# Redesigning a minibinder for mouse tyrosine–tRNA ligase

The target is the tRNA-binding domain of mouse cytoplasmic tyrosine–tRNA ligase, the enzyme that attaches tyrosine to its tRNA.

Target sequence: IPSRLDIRVGKILSVEKHPDADSLYVEKIDVGEAEPRTVVSGLVQFVPKEELQDRLVVVLCNLKPQKMRGVDSQGMLLCASVEGVSRQVEPLDPPAGSAPGERVF

The site includes the target strand from Met76 to Glu83, a stretch around Asp93, and a nonpolar patch around Leu5 and Phe105.

Starting minibinder, 88 residues: DIEKLIEESKKRFKELVKKEPDGIPLSKNPAILTLRSGDPIALWIFSAYDEKEKEYVPGLYAFLIEDGKLKELKVSEEDGNIIIIINQ

Backbone model:
Amino acid sequence: IPSRLDIRVGKILSVEKHPDADSLYVEKIDVGEAEPRTVVSGLVQFVPKEELQDRLVVVLCNLKPQKMRGVDSQGMLLCASVEGVSRQVEPLDPPAGSAPGERVF
Amino acid sequence: DIEKLIEESKKRFKELVKKEPDGIPLSKNPAILTLRSGDPIALWIFSAYDEKEKEYVPGLYAFLIEDGKLKELKVSEEDGNIIIIINQ
Repeated sequence: IPSRLDIRVGKILSVEKHPDADSLYVEKIDVGEAEPRTVVSGLVQFVPKEELQDRLVVVLCNLKPQKMRGVDSQGMLLCASVEGVSRQVEPLDPPAGSAPGERVF
Repeated sequence: DIEKLIEESKKRFKELVKKEPDGIPLSKNPAILTLRSGDPIALWIFSAYDEKEKEYVPGLYAFLIEDGKLKELKVSEEDGNIIIIINQ
């Protein structure tokens, strides 16, 4: 029986470019657990790291960790891509008044 | 209106459950997230049997709210992100 999707509000505590991949960030994200999660996301070309710092985001948490260019990723950001003249990708904002660790559902 | 959105999402969910007889709902109501523009996106989660994987997998369904109607959006994965695709 598949487990439920665990989608939470997270707060990005730190953002650094991945040491071995130019298009990936490595984020530490507070999702209400004892320790922040390490999340790897391909947003370098779309979102400056300053705009991600301290940002509330939506994180899918119940995945097996996946190694991405040598770094284990413990979740995935929910983002939207907007098609048009040039493609834009942005993280989704959680509901107003959300706090880190809250389940979205 | 949010109540209208919930009702339309329930209709879509009922169609998916009928089509996937062993589907398991993972949320009772959709969650409302937003783009930076402020435009709302409704998410609904269920578990459904995937013929390719031969197992139940979580399914994420996303809808753009436009003129009081739901427009279903494609959901994909790219570079460690879950991507909800907005076509103009």

All structures and outcomes here are a model's predictions, plausible but never measured. Each mutant carries substitutions in the binder and is compared with the parent, the best design so far.

## A31F/I86F

Binder Ala31 touches target Val104 and Phe105, while binder Ile86 makes backbone hydrogen bonds with target Ser81 and Glu83. Will the target be bound less tightly after A31F/I86F?

Yes, less tightly, by prediction, so the parent stays. Phe31 trades target Phe105 for Pro95, and Phe86 loses the Glu83 bond. Either ring may fit poorly.

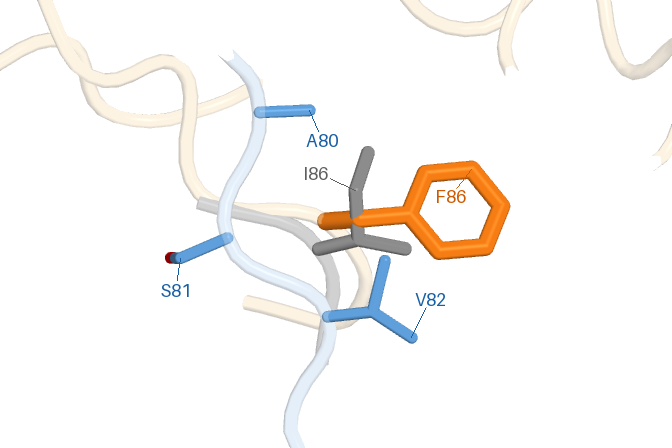
I86F, with the old side chain gray, the new one orange, and target Ala80, Ser81 and Val82 blue. These views use one predicted model apiece and draw its polar contacts as dashes; only those that persist from model to model count as bonds in the text.

## E78W/N81L/I82L

Binder Glu78 forms a salt bridge with target Arg87. On the binder's last strand, Asn81 touches target Ser41 and Cys79, and Ile82 touches target Leu60, Met76 and Leu78. How would you characterise the outcome of E78W/N81L/I82L?

Greatly improved binding is predicted, and this mutant becomes the parent. Leu81 adds target Leu43, Trp78 only grazes Arg87 and Val89, and Leu82 keeps its backbone bonds but loses Leu60 and Met76. These contacts don't explain so large a gain or single out one substitution.

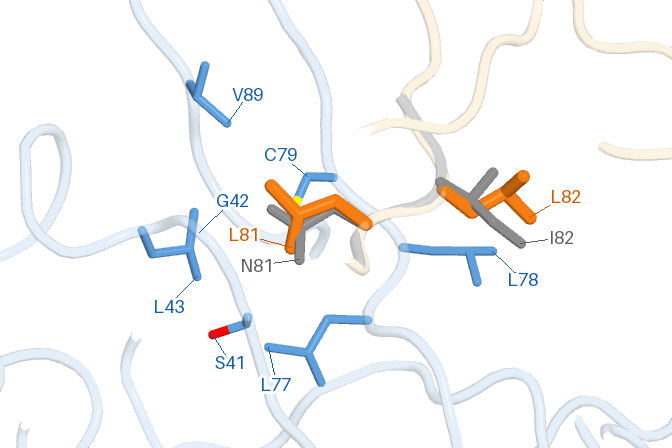
N81L/I82L beside target Ser41, Leu43, Leu78 and Cys79.

## W44F/L82P

Binder Trp44 brushes target Phe105, and binder Leu82 pairs its backbone with target Leu77 and Cys79. What would you expect W44F/L82P to do to binding strength, if anything?

It is expected to weaken binding greatly, and is dropped. The pose shifts, leaving Pro82 against target Leu24, Val40, Ser41 and Met68. Proline has no amide hydrogen to donate, which probably explains why the backbone pairing there disappears.

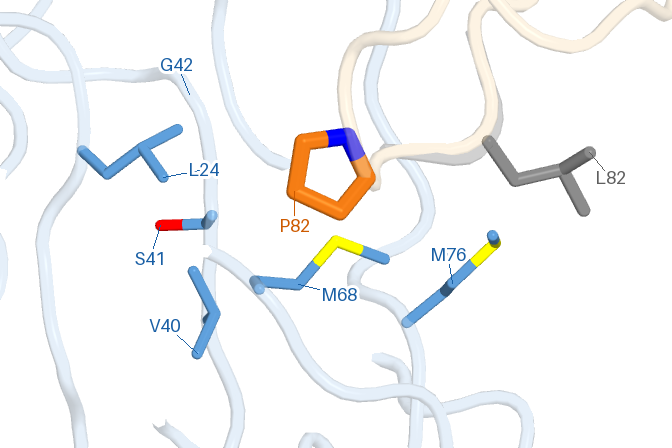
L82P, with the old binder laid onto the new pose, near target Leu24, Val40, Ser41 and Met68.

## L81Y/I85H

Binder Leu81 rests against target Ser41, Leu43 and Cys79, while binder Ile85 grazes target Ser81. What is the expected outcome of L81Y/I85H?

Sharply diminished binding, in the model, so the parent stands. Tyr81 leaves Ser41 and reaches target Gly42 and Val89, while His85 stays peripheral. The tyrosine may be too bulky here, though it is not tested alone.

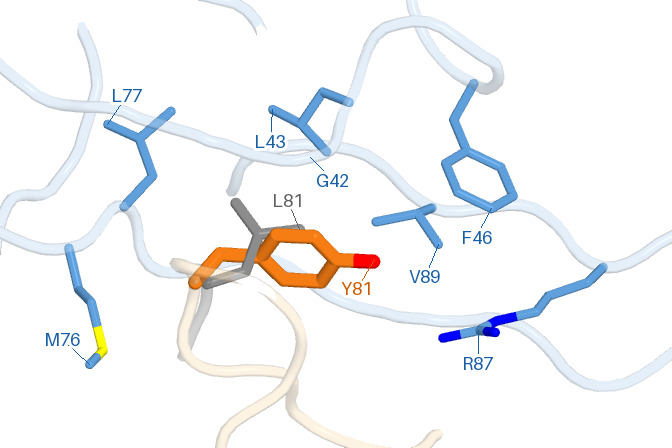
L81Y among target Gly42, Leu43, Phe46 and Val89.

## T34Q/I83S

Binder Thr34 bonds backbone to backbone with target Asp93, and binder Ile83 touches target Ser81. What, in short, is the consequence of T34Q/I83S?

Predicted binding is essentially unaltered, and the parent stays. Gln34 keeps the backbone bond, which needs no particular side chain. Ser83 hydrogen-bonds to target Ser81, perhaps offsetting the lost packing.

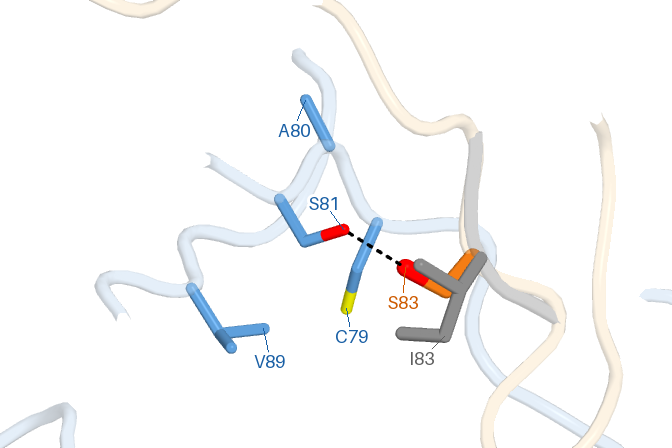
I83S beside target Cys79, Ala80 and Ser81.

## L33F/L35T/N87K

On the binder's first strand, Leu33 nestles among target Val58, Leu92, Pro94 and Pro95, and Leu35 also meets Leu92. Binder Asn87 skims target Glu83. If only improvements are worth making, does L33F/L35T/N87K qualify?

It doesn't; predicted binding falls steeply. Phe33 exchanges the prolines for target Val104, Thr35 and Lys87 make only glancing contact, and binder Thr34 loses its Asp93 bond. The larger ring may displace this strand, though Thr35 also gives up nonpolar packing.

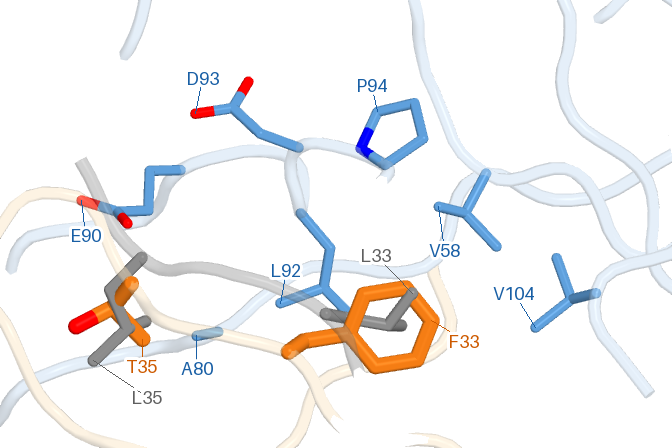
L33F/L35T near target Val58, Leu92, Asp93 and Val104.

## L81S/I86L

Binder Leu81 contacts target Ser41, Leu43 and Cys79, and binder Ile86 lies against target Val82. Will L81S/I86L loosen the hold on the target?

No, the modelled hold is about equally tight, and the parent remains. Ser81 of the binder makes only faint contacts, while Leu86 gains packing with target Ala80 and Ser81 but loses the Glu83 backbone bond. Either the changes cancel or Leu81 contributes little.

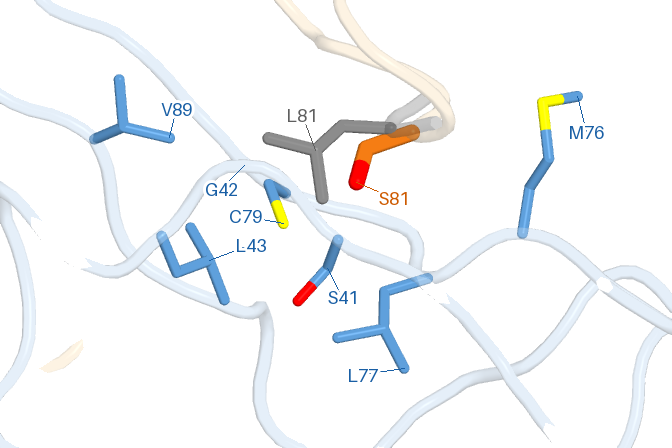
L81S near target Ser41, Gly42, Leu43 and Cys79.

## N29L/R36H

In the binder's loops, Asn29 brushes target Phe105 and Arg36 makes a backbone hydrogen bond to target Glu90. How would you describe binding after N29L/R36H?

Severely impaired, by prediction, so neither substitution is kept. Both new residues preserve those contacts, leaving no local explanation. Elsewhere, binder Leu26, Ser27 and Leu33 lose touch with target Arg4, Phe105 and Leu92, respectively.

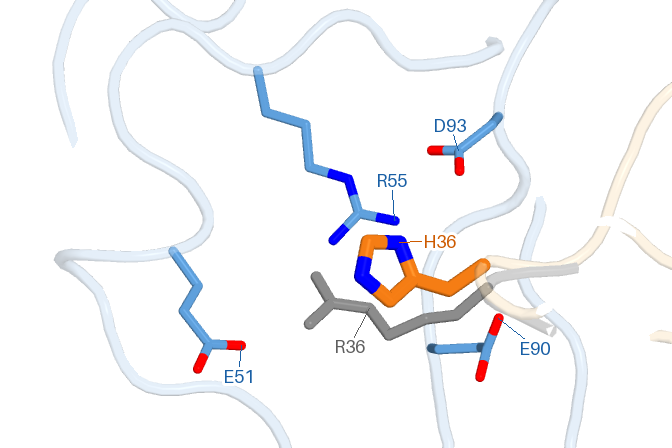
R36H near target Glu51, Arg55, Glu90 and Asp93.

## I45Q/D67N

Ile45, on the binder's second strand, touches target Leu5 and Phe105, while binder Asp67 sits in a loop without lasting target contact. What might I45Q/D67N do to binding strength?

It is predicted to strengthen binding slightly, making this mutant the parent. Gln45 retains those contacts, adds target Arg4 and hydrogen-bonds to the Leu5 backbone. Asn67 stays off the interface, so the likelier cause is glutamine's amide satisfying a polar backbone group at the rim of the nonpolar patch.

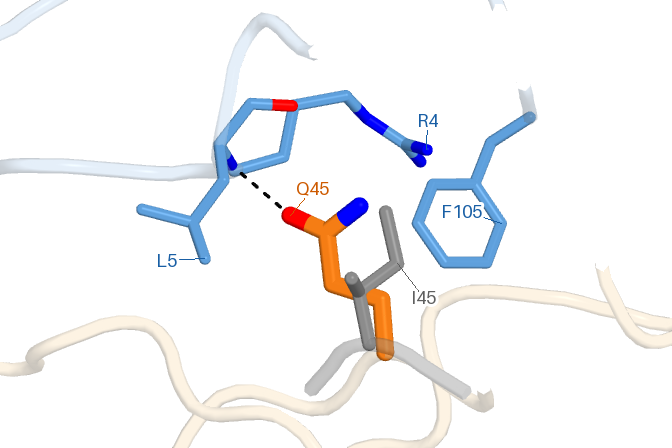
I45Q beside target Arg4, Leu5 and Phe105.

## N29V/L35R

Binder Asn29 skims target Phe105, and binder Leu35 now only grazes target Ala80, Glu90, Leu92 and Asp93. What outcome should we expect from N29V/L35R?

Roughly unchanged binding is predicted, and the parent stays. Val29 remains marginal, while Arg35 forms a salt bridge with Glu90. The cost of stripping water from the charges may cancel their attraction.

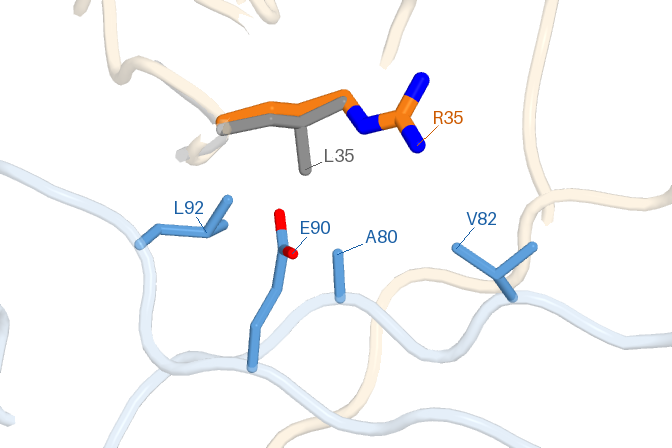
L35R near target Ala80, Glu90 and Leu92.

## T34V/R36K

Binder Thr34 pairs with target Asp93. Binder Arg36 bonds to target Glu90 and, in this parent, forms a salt bridge with target Glu51 while lying near the like-charged Arg55. How would you sum up T34V/R36K?

Computed binding is much the same, so the parent is retained. Lys36 loses both the attraction and the repulsion, which may balance out, and the backbone bonds at both positions survive.

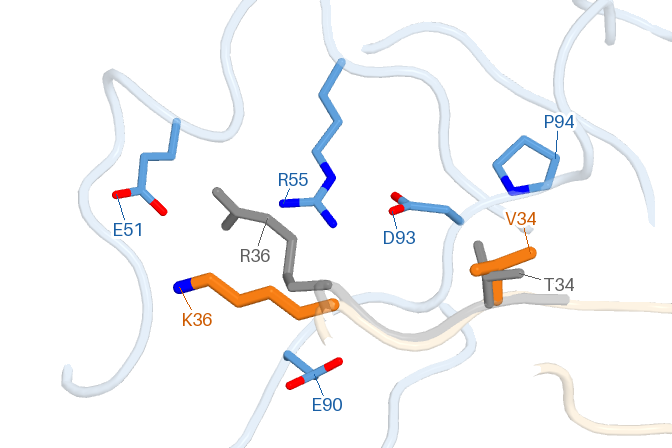
T34V/R36K near target Glu51, Arg55, Glu90 and Asp93.

## I41Y/Q45W

Binder Ile41 lightly touches target Leu92, and binder Gln45 hydrogen-bonds to the backbone of target Leu5. On a budget reserved for tighter binders, does I41Y/Q45W earn a place?

It doesn't; modelled binding drops sharply. Tyr41 settles against Leu92, and Trp45 covers target Leu5, Ile7 and Phe105. However, the glutamine's hydrogen bond is gone, as is the one from binder Leu26 to target Arg4. Extra nonpolar bulk may be a poor replacement.

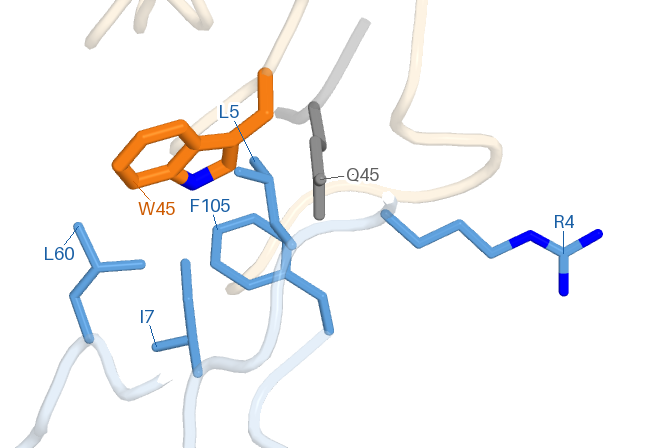
Q45W beside target Arg4, Leu5, Ile7 and Phe105.

## T34A/E77F

Binder Thr34 pairs with target Asp93, and binder Glu77 leans on target Met76. Will the target be held less tightly after T34A/E77F?

No, about equally tightly in the model, and the parent stays. Ala34 and Phe77 keep the same contacts, suggesting that neither side chain's identity matters much.

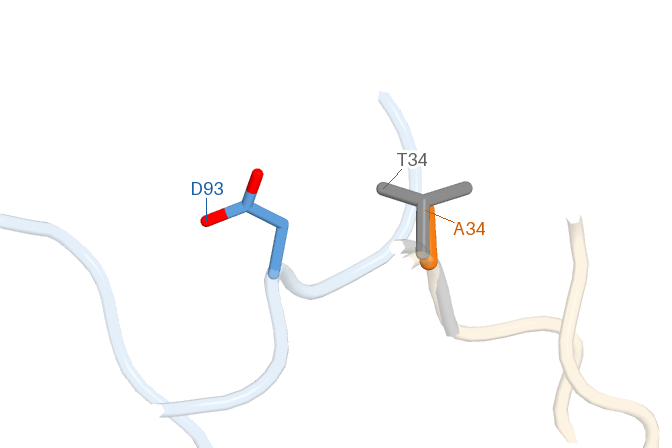
T34A beside target Asp93.

## L33W/W44M/I83Y

Binder Leu33 contacts target Val58 and Leu92, binder Trp44 brushes target Phe105, and binder Ile83 meets target Ser81. How would you characterise binding with L33W/W44M/I83Y?

Greatly impaired, according to the prediction, and the mutant is dropped. Met44 stays peripheral and Tyr83 adds target Cys79. Trp33 leaves Leu92 and spreads over target Asp93, Pro94, Pro95 and Val104, while binder Thr34 loses its backbone bond. As with Phe33, a ring here may pry the strand away.

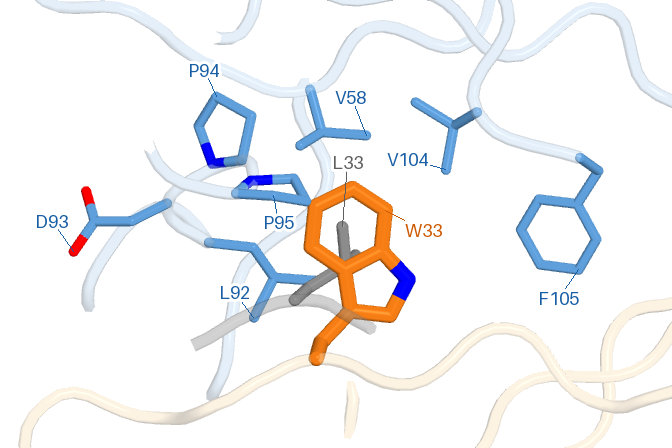
L33W among target Val58, Leu92, Pro95 and Val104.

## Q45I/L82I

Binder Gln45 contacts target Arg4, Leu5 and Phe105, while the side chain of binder Leu82 meets target Leu78. What, if anything, should Q45I/L82I do to binding?

It is expected to weaken it, so the parent stays. Ile82 regains target Leu60 and Met76, but Ile45 loses Arg4 and the hydrogen bond to Leu5. Given the earlier gain with Gln45, its removal is the likelier cause.

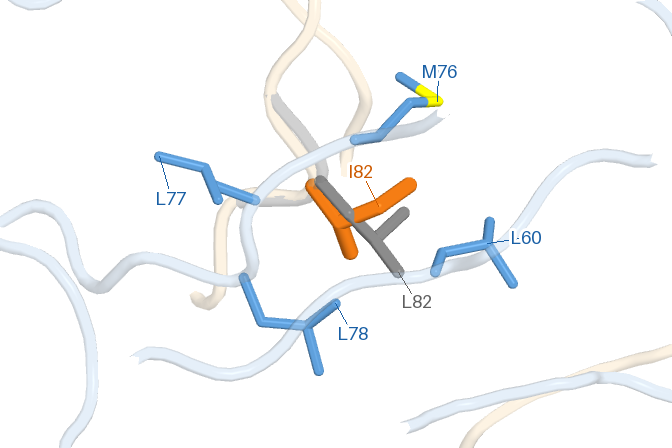
L82I beside target Leu60, Met76, Leu77 and Leu78.

## D79N/L82I

Asp79, in a binder loop, bonds backbone to backbone with target Gly42, and binder Leu82 touches target Leu78. What is the expected outcome of D79N/L82I?

Slightly improved binding is predicted, and both substitutions are kept. Asn79 preserves the Gly42 bond, while Ile82 again reaches target Leu60 and Met76. Isoleucine suits strands and may fill this nonpolar spot better, but removing the aspartate's charge could also contribute.

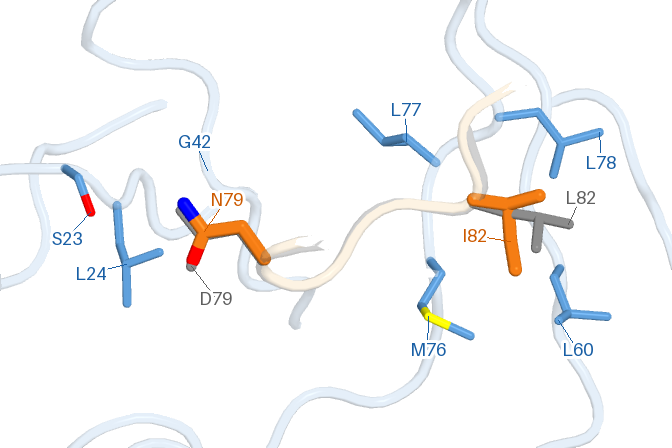
D79N/L82I near target Gly42, Leu60, Met76 and Leu78.

## What the target wants from a binder

The best design overall carries I45Q/D67N/E78W/D79N/N81L, with position 82 back at isoleucine. It is predicted to bind far better than the start, through a confidently modelled interface.

Final sequence: DIEKLIEESKKRFKELVKKEPDGIPLSKNPAILTLRSGDPIALWQFSAYDEKEKEYVPGLYAFLIENGKLKELKVSEWNGLIIIIINQ

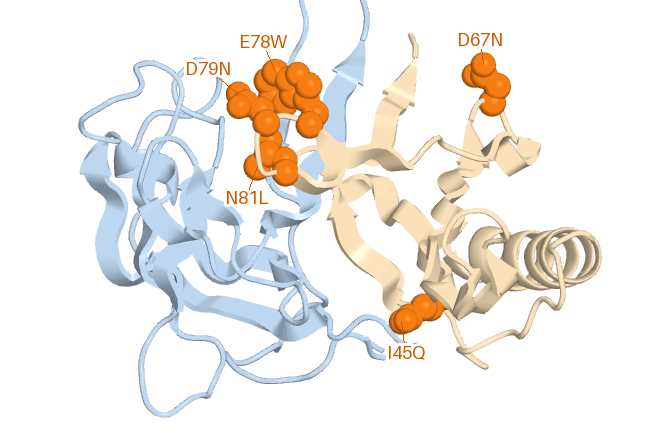
The final complex, with the target pale blue, the binder pale orange and side chains that differ from the start as orange spheres.

The predictions favor intact backbone pairing: binder Ile82, Ile84, Ile86 and Gln88 run along target Leu77 to Glu83, and binder position 34 pairs with target Asp93 while tolerating varied side chains. On the binder, they favor isoleucine or leucine at 82, leucine at 33, and glutamine at 45, which combines packing with a hydrogen bond. Trp78 and Leu81 arrive with the largest predicted gain, though neither is tested alone and a mutant with serine at 81 holds level.

The predictions argue against proline at 82, and less directly against aromatic rings at 31, 33, 45, 81 and 86 and the pairing N29L/R36H. Each of these substitutions appears alongside others, so its individual cost remains an inference.